User: The target is a nucleotidyltransferase family protein from Pseudomonadota. Where does this minibinder sit on it?

Target: MVGSSDQLMAALRAVRSLGLSSWCIGAGVIRSLVWDSLHGFQEPSPVADIDVAYFDAGASLELDARLGNQLSSLLGGLDWEVTNQARVHEWLVNASGQAFPPLISLEDGLATWPEFATCVGVYLDAYDSLKVIAPYGLDDLFELRIRHNPRRVSVATFMDRVRSKRFDKRWPGVTICSP

Starting binder: SRIEAFRRVKEYKKKQALENKDNPEKLKKIIKNFSLVYLIFAQSNPAYEELLEELEKEFYKEVLQ

Co-folded model of the target and the binder:
């Protein structure tokens, strides 16, 4: 079995090859890598989805799907989800049907994600160096905390995510903090 | 703290590496995984970079012959 580290590096190189100026792979893979390590797990947790976030106000809405298809051709067997953070306000609405304000950067997009530990992304620079984007820092990630980020996601949606993701089941050291 | 968290990671990875010293492919994967986790930990605070680097160097010394 290919380890999650090898798969993450291959995924990072595939996304870098797209030539985007502002991009990252989202927290799921980083969270799994760090939390497996903090639990002493030898076998990497399976990676179900690869979330690619980018920020390009000038890109068409159709680019997300085209980049997803291109990534699937470059590195198959992964469920690629590509999202232009610069245009999410054009289609994403809250529970009341109201639009959100436009995001101002890639980091601003990450700052809206459902849990503070999830507000993390990684990218690979031109020198093959891994870089982290973490608008709220990494303390919740390192300290195994799942805390609701109320910026965009309702308490109800957060609770649904906790139930479906099973964070504390997969990683027994994780604390689910009350919203 | 993050230093204490990284120290835990290092001890687990050292144990895993020593348990697999005779399996070069598994050992390589364990070392690569440790190096990647180190990079994530080192991104967070320049004040801890020296201590984290010392722990990283100690790991390589202990698991590479």
């Amino acid at each position: 079995m290919v380890g999650s580290s090898d798969q993450l590096m291959a995924a990072l190189r595939a996304v870098r090859s797209l030539g985007l100026s502002s991009w990252c792979i989202g927290a799921g893979v980083i969270r799994s890598l760090v939390w497996d390590s903090l639990h002493g797990f030898q076998e990497p947790s399976p990676v179900a989805d690869i979330d690619v976030a980018y920020f390009d106000a000038g890109a068409s809405l159709e680019l997300d799907a085209r980049l997803g298809n291109q990534l699937s051709s470059l590195l198959g067997g992964l469920d690629w989800e590509v999202t232009n953070q610069a245009r999410v306000h054009e289609w994403l609405v809250n529970a009341s049907g109201q639009a959100f304000p436009p995001l101002i950067s890639l980091e601003d997009g990450l700052a809206t994600w459902p849990e503070f530990a999830t507000c993390v992304g990684v990218y690979l620079d031109a020198y093959d160096s891994l870089k982290v984007i973490a608008p709220y820092g990494l303390d919740d990630l390192f300290e195994l905390r799942i805390r609701h980020n109320p910026r965009r996601v309702s308490v109800a949606t957060f609770m649904d995510r906790v139930r479906s993701k099973r964070f504390d089941k997969r990683w027994p050291g994780v604390t689910i903090c009350s919203p | 703290s993050r230093i204490e968290a990284f120290r835990r990671v290092k001890e687990y990875k050292k144990k895993q590496a020593l348990e697999n010293k005779d399996n070069p492919e598994k050992l390589k994967k364990i070392i690569k995984n440790f190096s990647l986790v180190y990079l994530i930990f080192a991104q967070s605070n320049p004040a801890y970079e020296e201590l984290l680097e010392e722990l990283e160097k100690e790991f390589y010394k202990e698991v590479l012959q």

Model: Two binder helices cover a patch including the target's hydrophobic Leu33, Leu38, Leu130 and Phe142 and polar Ser5, Asp6 and Gln42. All structures and binding changes here are computed, not measured.

User: The first mutant changes binder arginine 2 to alanine and serine 44 to glutamate. What happens?

Model: Arg2 rests against target Phe142, and Ser44 grazes target Leu138. Predicted binding is improved, making this the parent sequence. Ala2 touches target Asp139 and hydrogen-bonds through its backbone to target Glu143, while Glu44 reaches target Val132, Ala134 and Leu138. Binder Ala5 and Val37 now meet Phe142. Less bulk at one position or more reach at the other may help.

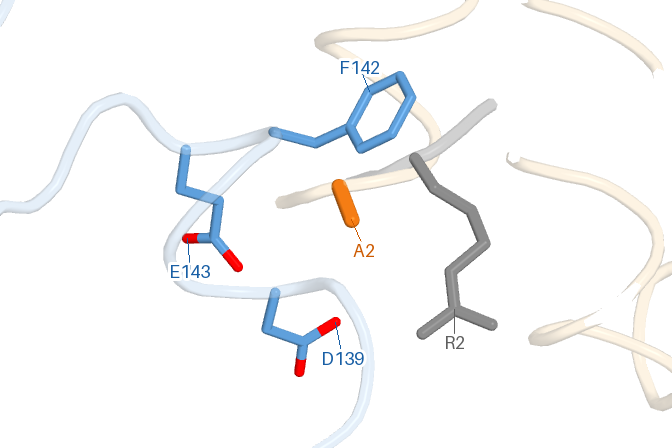
Arginine 2 to alanine, with the old side chain gray, the new orange, and target Asp139, Phe142 and Glu143 blue. These views use one predicted model apiece and draw its polar contacts as dashes; the text counts only contacts that most of the models share.

User: What about lysine 13 to tyrosine with asparagine 33 to aspartate?

Model: Lys13 touches target Ser37, and Asn33 hydrogen-bonds to target Ser5 and Ser37. Predicted binding is far weaker. The binder sits differently, with Asp33 against target Val132 and Tyr13 skimming that strand. Either edit could have unsettled it.

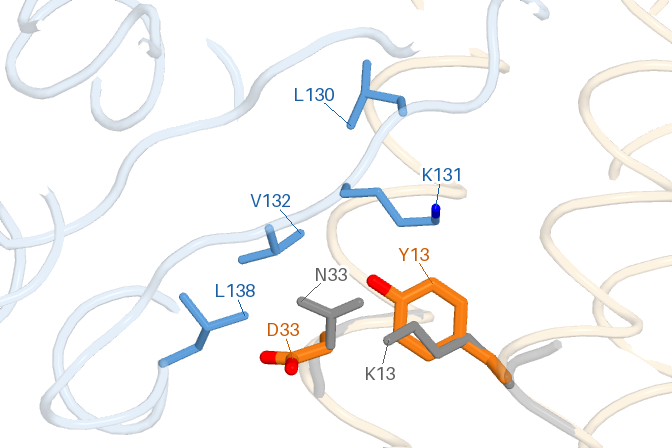
Lysine 13 to tyrosine and asparagine 33 to aspartate near target Leu130, Lys131 and Val132, with the old binder overlaid on the new pose.

User: And alanine 2 to glutamate with glutamate 44 to aspartate?

Model: Ala2 meets target Asp139 and Glu143; Glu44 meets target Val132, Ala134 and Leu138. This mutant greatly underperforms in silico and has no reliable placement. Glu2 might repel the acidic target residues, or Asp44 might be too short.

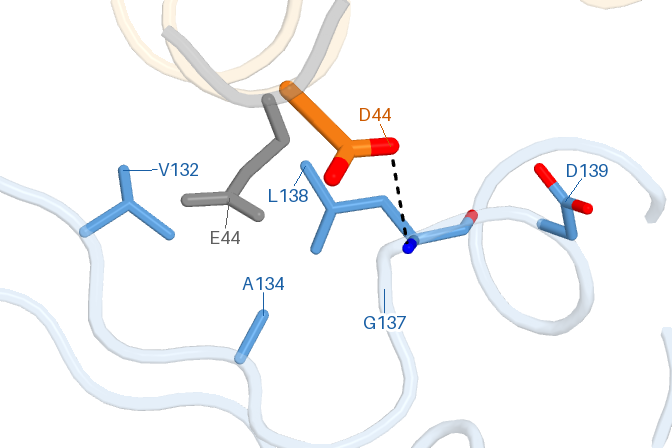
Glutamate 44 to aspartate beside target Val132, Ala134 and Leu138.

User: Lysine 13 to threonine alone?

Model: Lys13 lies against target Ser37. The modelled interaction gets much weaker, and the binder's position becomes uncertain. That modest contact hardly explains the loss, though lysine's length, charge or greater helix preference may matter.

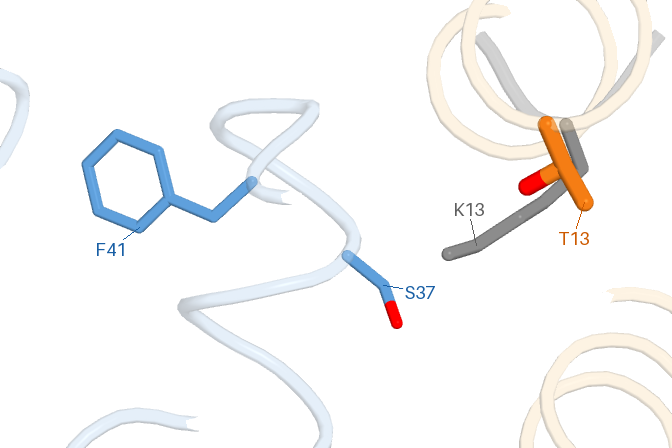
Lysine 13 to threonine near target Ser37 and Phe41.

User: How about leucine 36 to isoleucine with glutamine 43 to leucine?

Model: Leu36 contacts target Ser5 and Leu33, while Gln43 hydrogen-bonds to the target backbone at Leu130 and Val132. The mutant is far less likely to bind, by the model, and no dependable arrangement emerges. Leucine's side chain cannot make those hydrogen bonds, although isoleucine's branching could also be responsible.

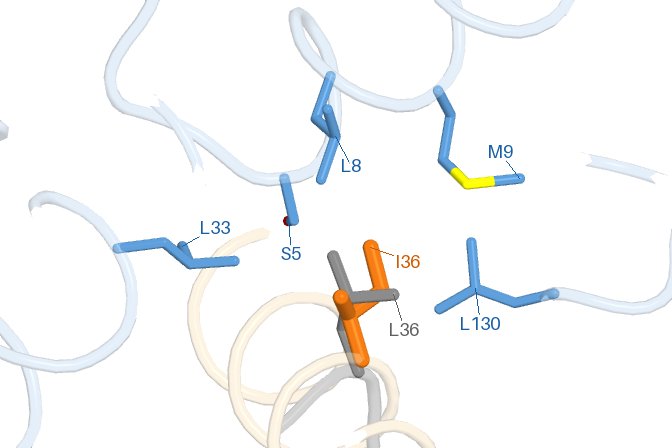
Leucine 36 to isoleucine among target Ser5, Leu33 and Leu130.

User: Alanine 2 to lysine with glutamate 44 to isoleucine?

Model: Ala2 borders target Asp139 and Glu143, and Glu44 lies along target Val132, Ala134 and Leu138. Predicted binding is sharply reduced, leaving no trustworthy contacts to inspect. Lysine's charge and isoleucine's hydrophobicity look suitable, so size or shape may count for more.

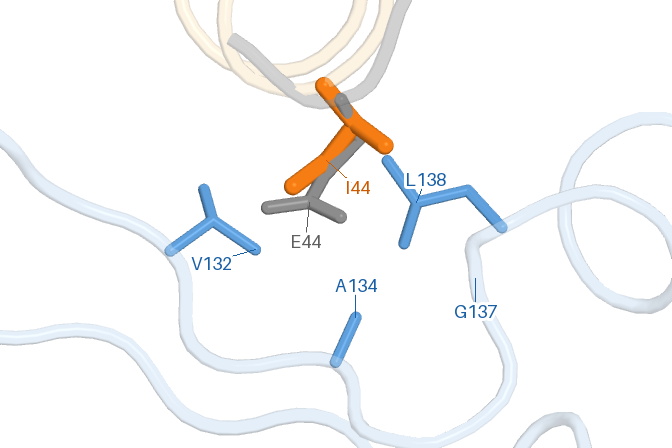
Glutamate 44 to isoleucine beside target Val132, Ala134 and Leu138.

User: What do alanine 5 to serine and leucine 36 to arginine do?

Model: Ala5 touches target Phe142; Leu36 touches target Ser5 and Leu33. Predicted binding is much weaker, without a settled placement. Both edits bring polarity to hydrophobic contacts, and burying arginine's charge could be costly.

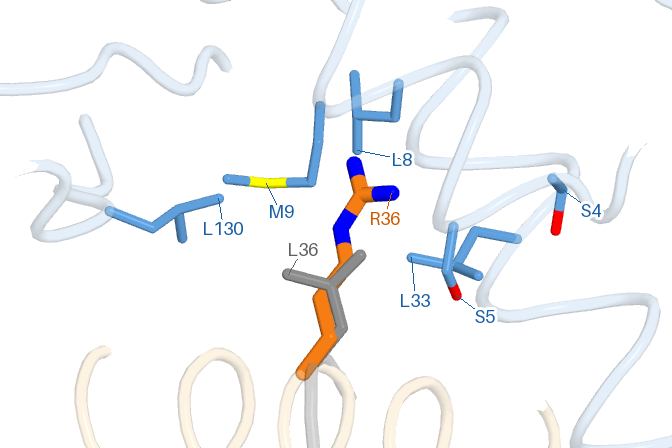
Leucine 36 to arginine near target Ser5, Leu33 and Leu130, with the mutant overlaid on the earlier pose.

User: And valine 9 to isoleucine?

Model: Val9 sits against target Ser37 and Leu38. The mutant outperforms the parent sequence in silico and replaces it. Ile9 keeps those contacts and also reaches target Phe142, so its extra carbon probably fills a hydrophobic gap.

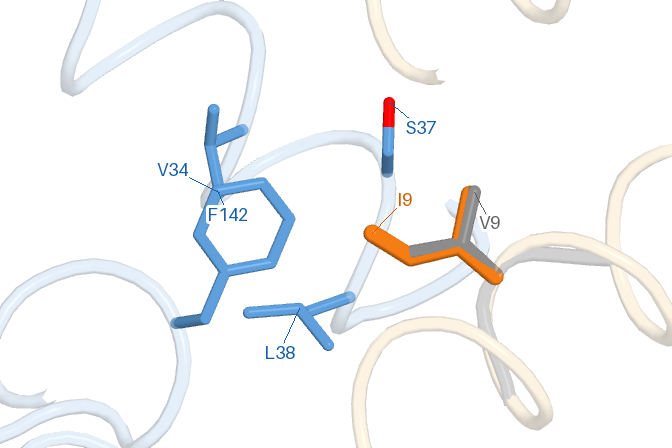
Valine 9 to isoleucine among target Ser37, Leu38 and Phe142.

User: Lysine 13 to tyrosine with leucine 36 to phenylalanine?

Model: Lys13 meets target Ser37, and Leu36 meets target Ser5, Leu33 and Leu130. The modelled interaction gets far weaker. Tyr13 retains Ser37 and Phe36 adds target Leu8 and Met9, but binder Tyr12 loses target Leu38 and His39, and binder Gln16 loses its hydrogen bond to target Gly40. Given the threonine result, replacing Lys13 is the likelier cause.

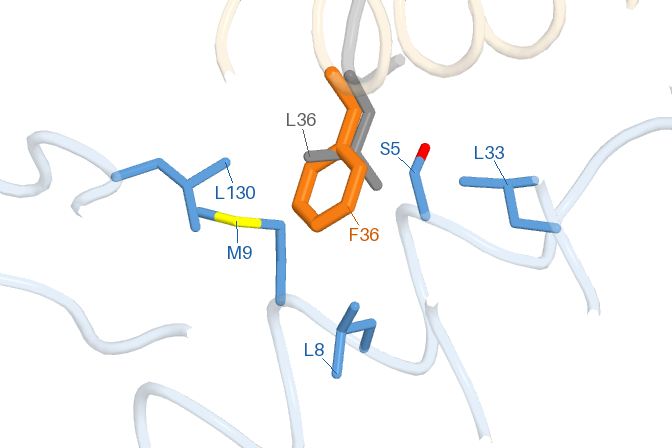
Leucine 36 to phenylalanine among target Leu8, Met9, Leu33 and Leu130.

User: What about asparagine 33 to aspartate with alanine 47 to glutamine?

Model: Asn33 hydrogen-bonds to target Ser37, while Ala47, in a loop, has no lasting target contact. Predicted binding is stronger, and both edits carry forward. Asp33 hydrogen-bonds to the backbone and side chain of target Ser5 and touches target Leu33; Gln47 stays unengaged. Aspartate, a good hydrogen-bond acceptor, plausibly helps, though its effect is not isolated.

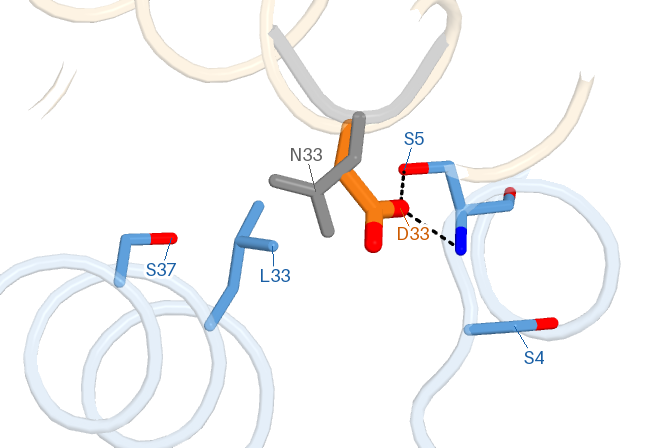
Asparagine 33 to aspartate near target Ser5, Leu33 and Ser37.

User: Lysine 32 to glycine with leucine 36 to phenylalanine?

Model: Lys32 forms a salt bridge with target Asp6, and Leu36 contacts target Ser5, Leu33 and Leu130. The modelled interaction gets stronger, so this becomes the parent sequence. The Gly32 backbone hydrogen-bonds to Ser5, and Phe36 nestles among target Leu8, Ile30, Leu33, Val122 and Leu130. The ring probably fills this hydrophobic pocket better, perhaps with glycine allowing a closer approach.

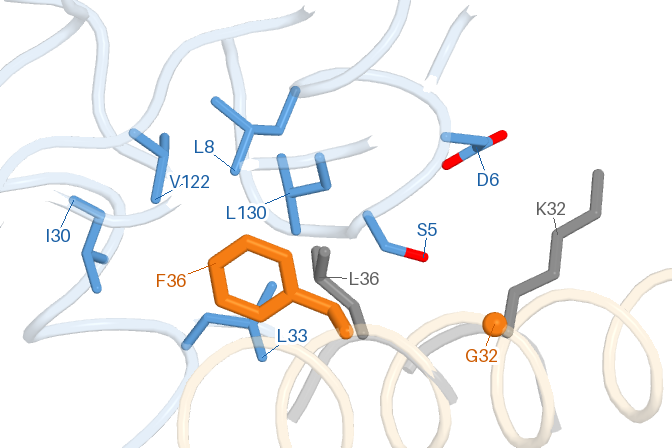
Lysine 32 to glycine and leucine 36 to phenylalanine near target Ser5, Asp6, Ile30 and Val122.

User: How does lysine 26 to arginine fare?

Model: Lys26 only brushes target Gln42 and Glu43. Predicted binding is essentially unchanged, and the parent sequence stays. Arg26 forms a salt bridge with Glu43, which may gain little because water competes for both charges.

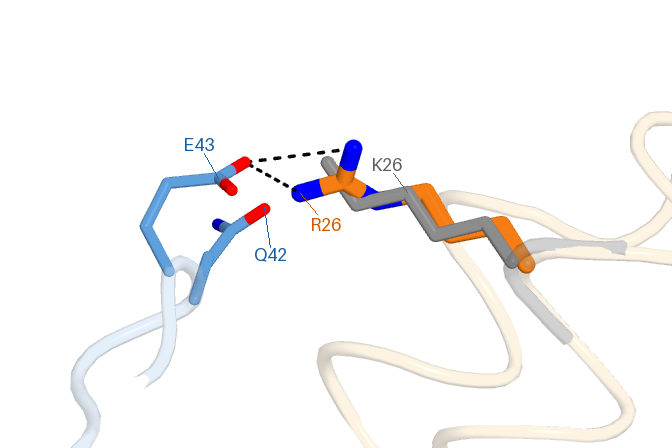
Lysine 26 to arginine beside target Gln42 and Glu43.

User: Alanine 5 to glycine with isoleucine 40 to leucine?

Model: Both residues touch target Phe142, and Ile40 also meets target Val132 and Leu138. The mutant performs about equally in silico and is not kept. Leu40 preserves those contacts, suggesting either isomer fits. Gly5 has only faint contact, perhaps offset by a new hydrogen bond from binder Asn20 to target Gln42.

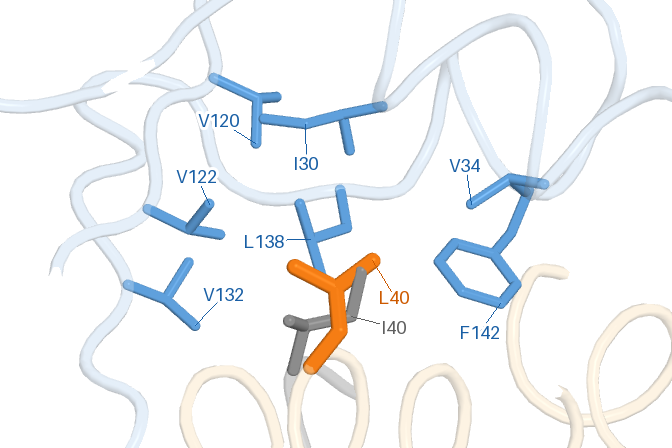
Isoleucine 40 to leucine among target Val132, Leu138 and Phe142.

User: And glutamine 16 to isoleucine with lysine 29 to arginine?

Model: Gln16 hydrogen-bonds to the target's Gly40 backbone and touches its Gln42; Lys29 forms a salt bridge with target Asp6. Predicted binding is about the same, so neither edit is kept. Ile16 rests against Gly40 and Gln42, and Arg29 against target Ser4. New hydrogen bonds from binder Lys13 and Lys26 may balance the lost polar contacts.

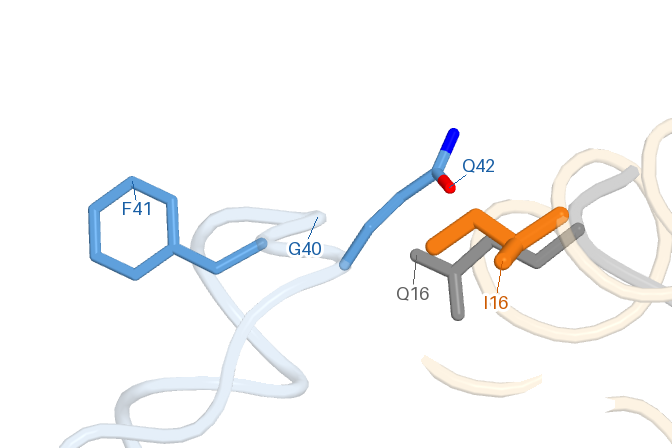
Glutamine 16 to isoleucine beside target Gly40, Phe41 and Gln42.

User: Alanine 2 to valine with phenylalanine 41 to tryptophan?

Model: Ala2 contacts target Asp139 and Glu143, and binder Phe41 leans on target Phe142. Predicted binding is greatly reduced. Val2 scarcely reaches its partners and loses the backbone hydrogen bond, while Trp41 still meets Phe142. Added bulk at either position may shift the binder, whose Phe36 and Leu39 lose target Ile30 and Leu130, respectively.

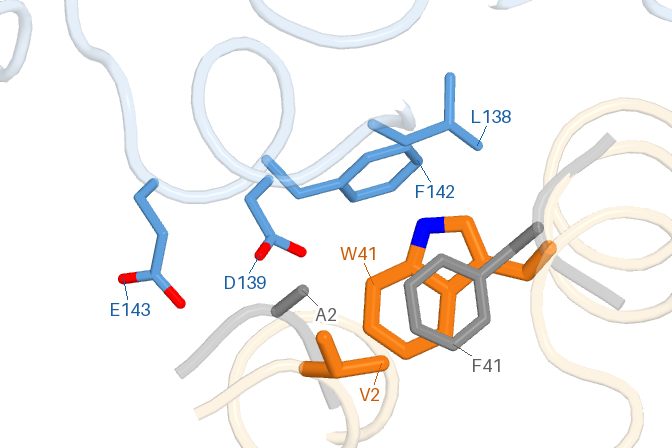
Alanine 2 to valine and phenylalanine 41 to tryptophan near target Asp139, Phe142 and Glu143.

User: Which design is best overall?

Model: It is the parent sequence carrying Ala2, Ile9, Gly32, Asp33, Phe36, Glu44 and Gln47: SAIEAFRRIKEYKKKQALENKDNPEKLKKIIGDFSFVYLIFAQENPQYEELLEELEKEFYKEVLQ

Its predicted binding is far stronger than the starting binder's, with a confidently modelled interface.

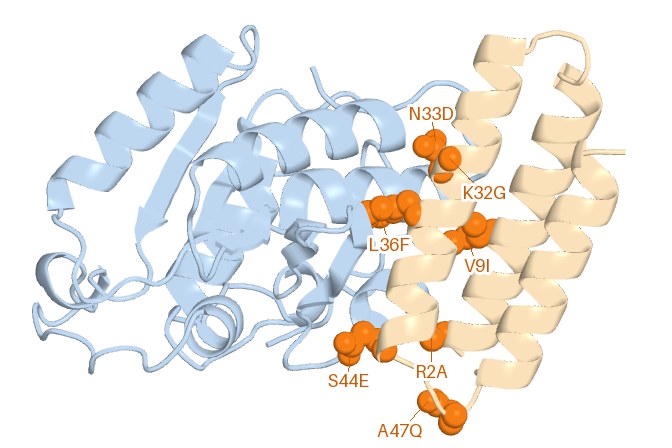
The final complex, with the target pale blue, the binder pale orange and the changed side chains as orange spheres.

User: What does this target want from a binder?

Model: The predictions favor a hydrophobic center: binder Phe36 in the pocket around target Leu33 and Leu130, and binder Ile9, Val37, Ile40 and Phe41 around target Phe142. They also favor hydrogen bonds from binder Gly32 and Asp33 to target Ser5, and from binder Gln43 to the target's strand backbone, alongside a small Ala2 and long Lys13 and Glu44 on the binder.

They argue against replacing Lys13. Less certainly, since those edits come in pairs, they disfavor bulk at binder positions 2 and 41, charge or beta-branching at 36, a nonpolar residue at 43, and a shorter or branched one at 44. An extra salt bridge from position 26 brings no clear predicted gain.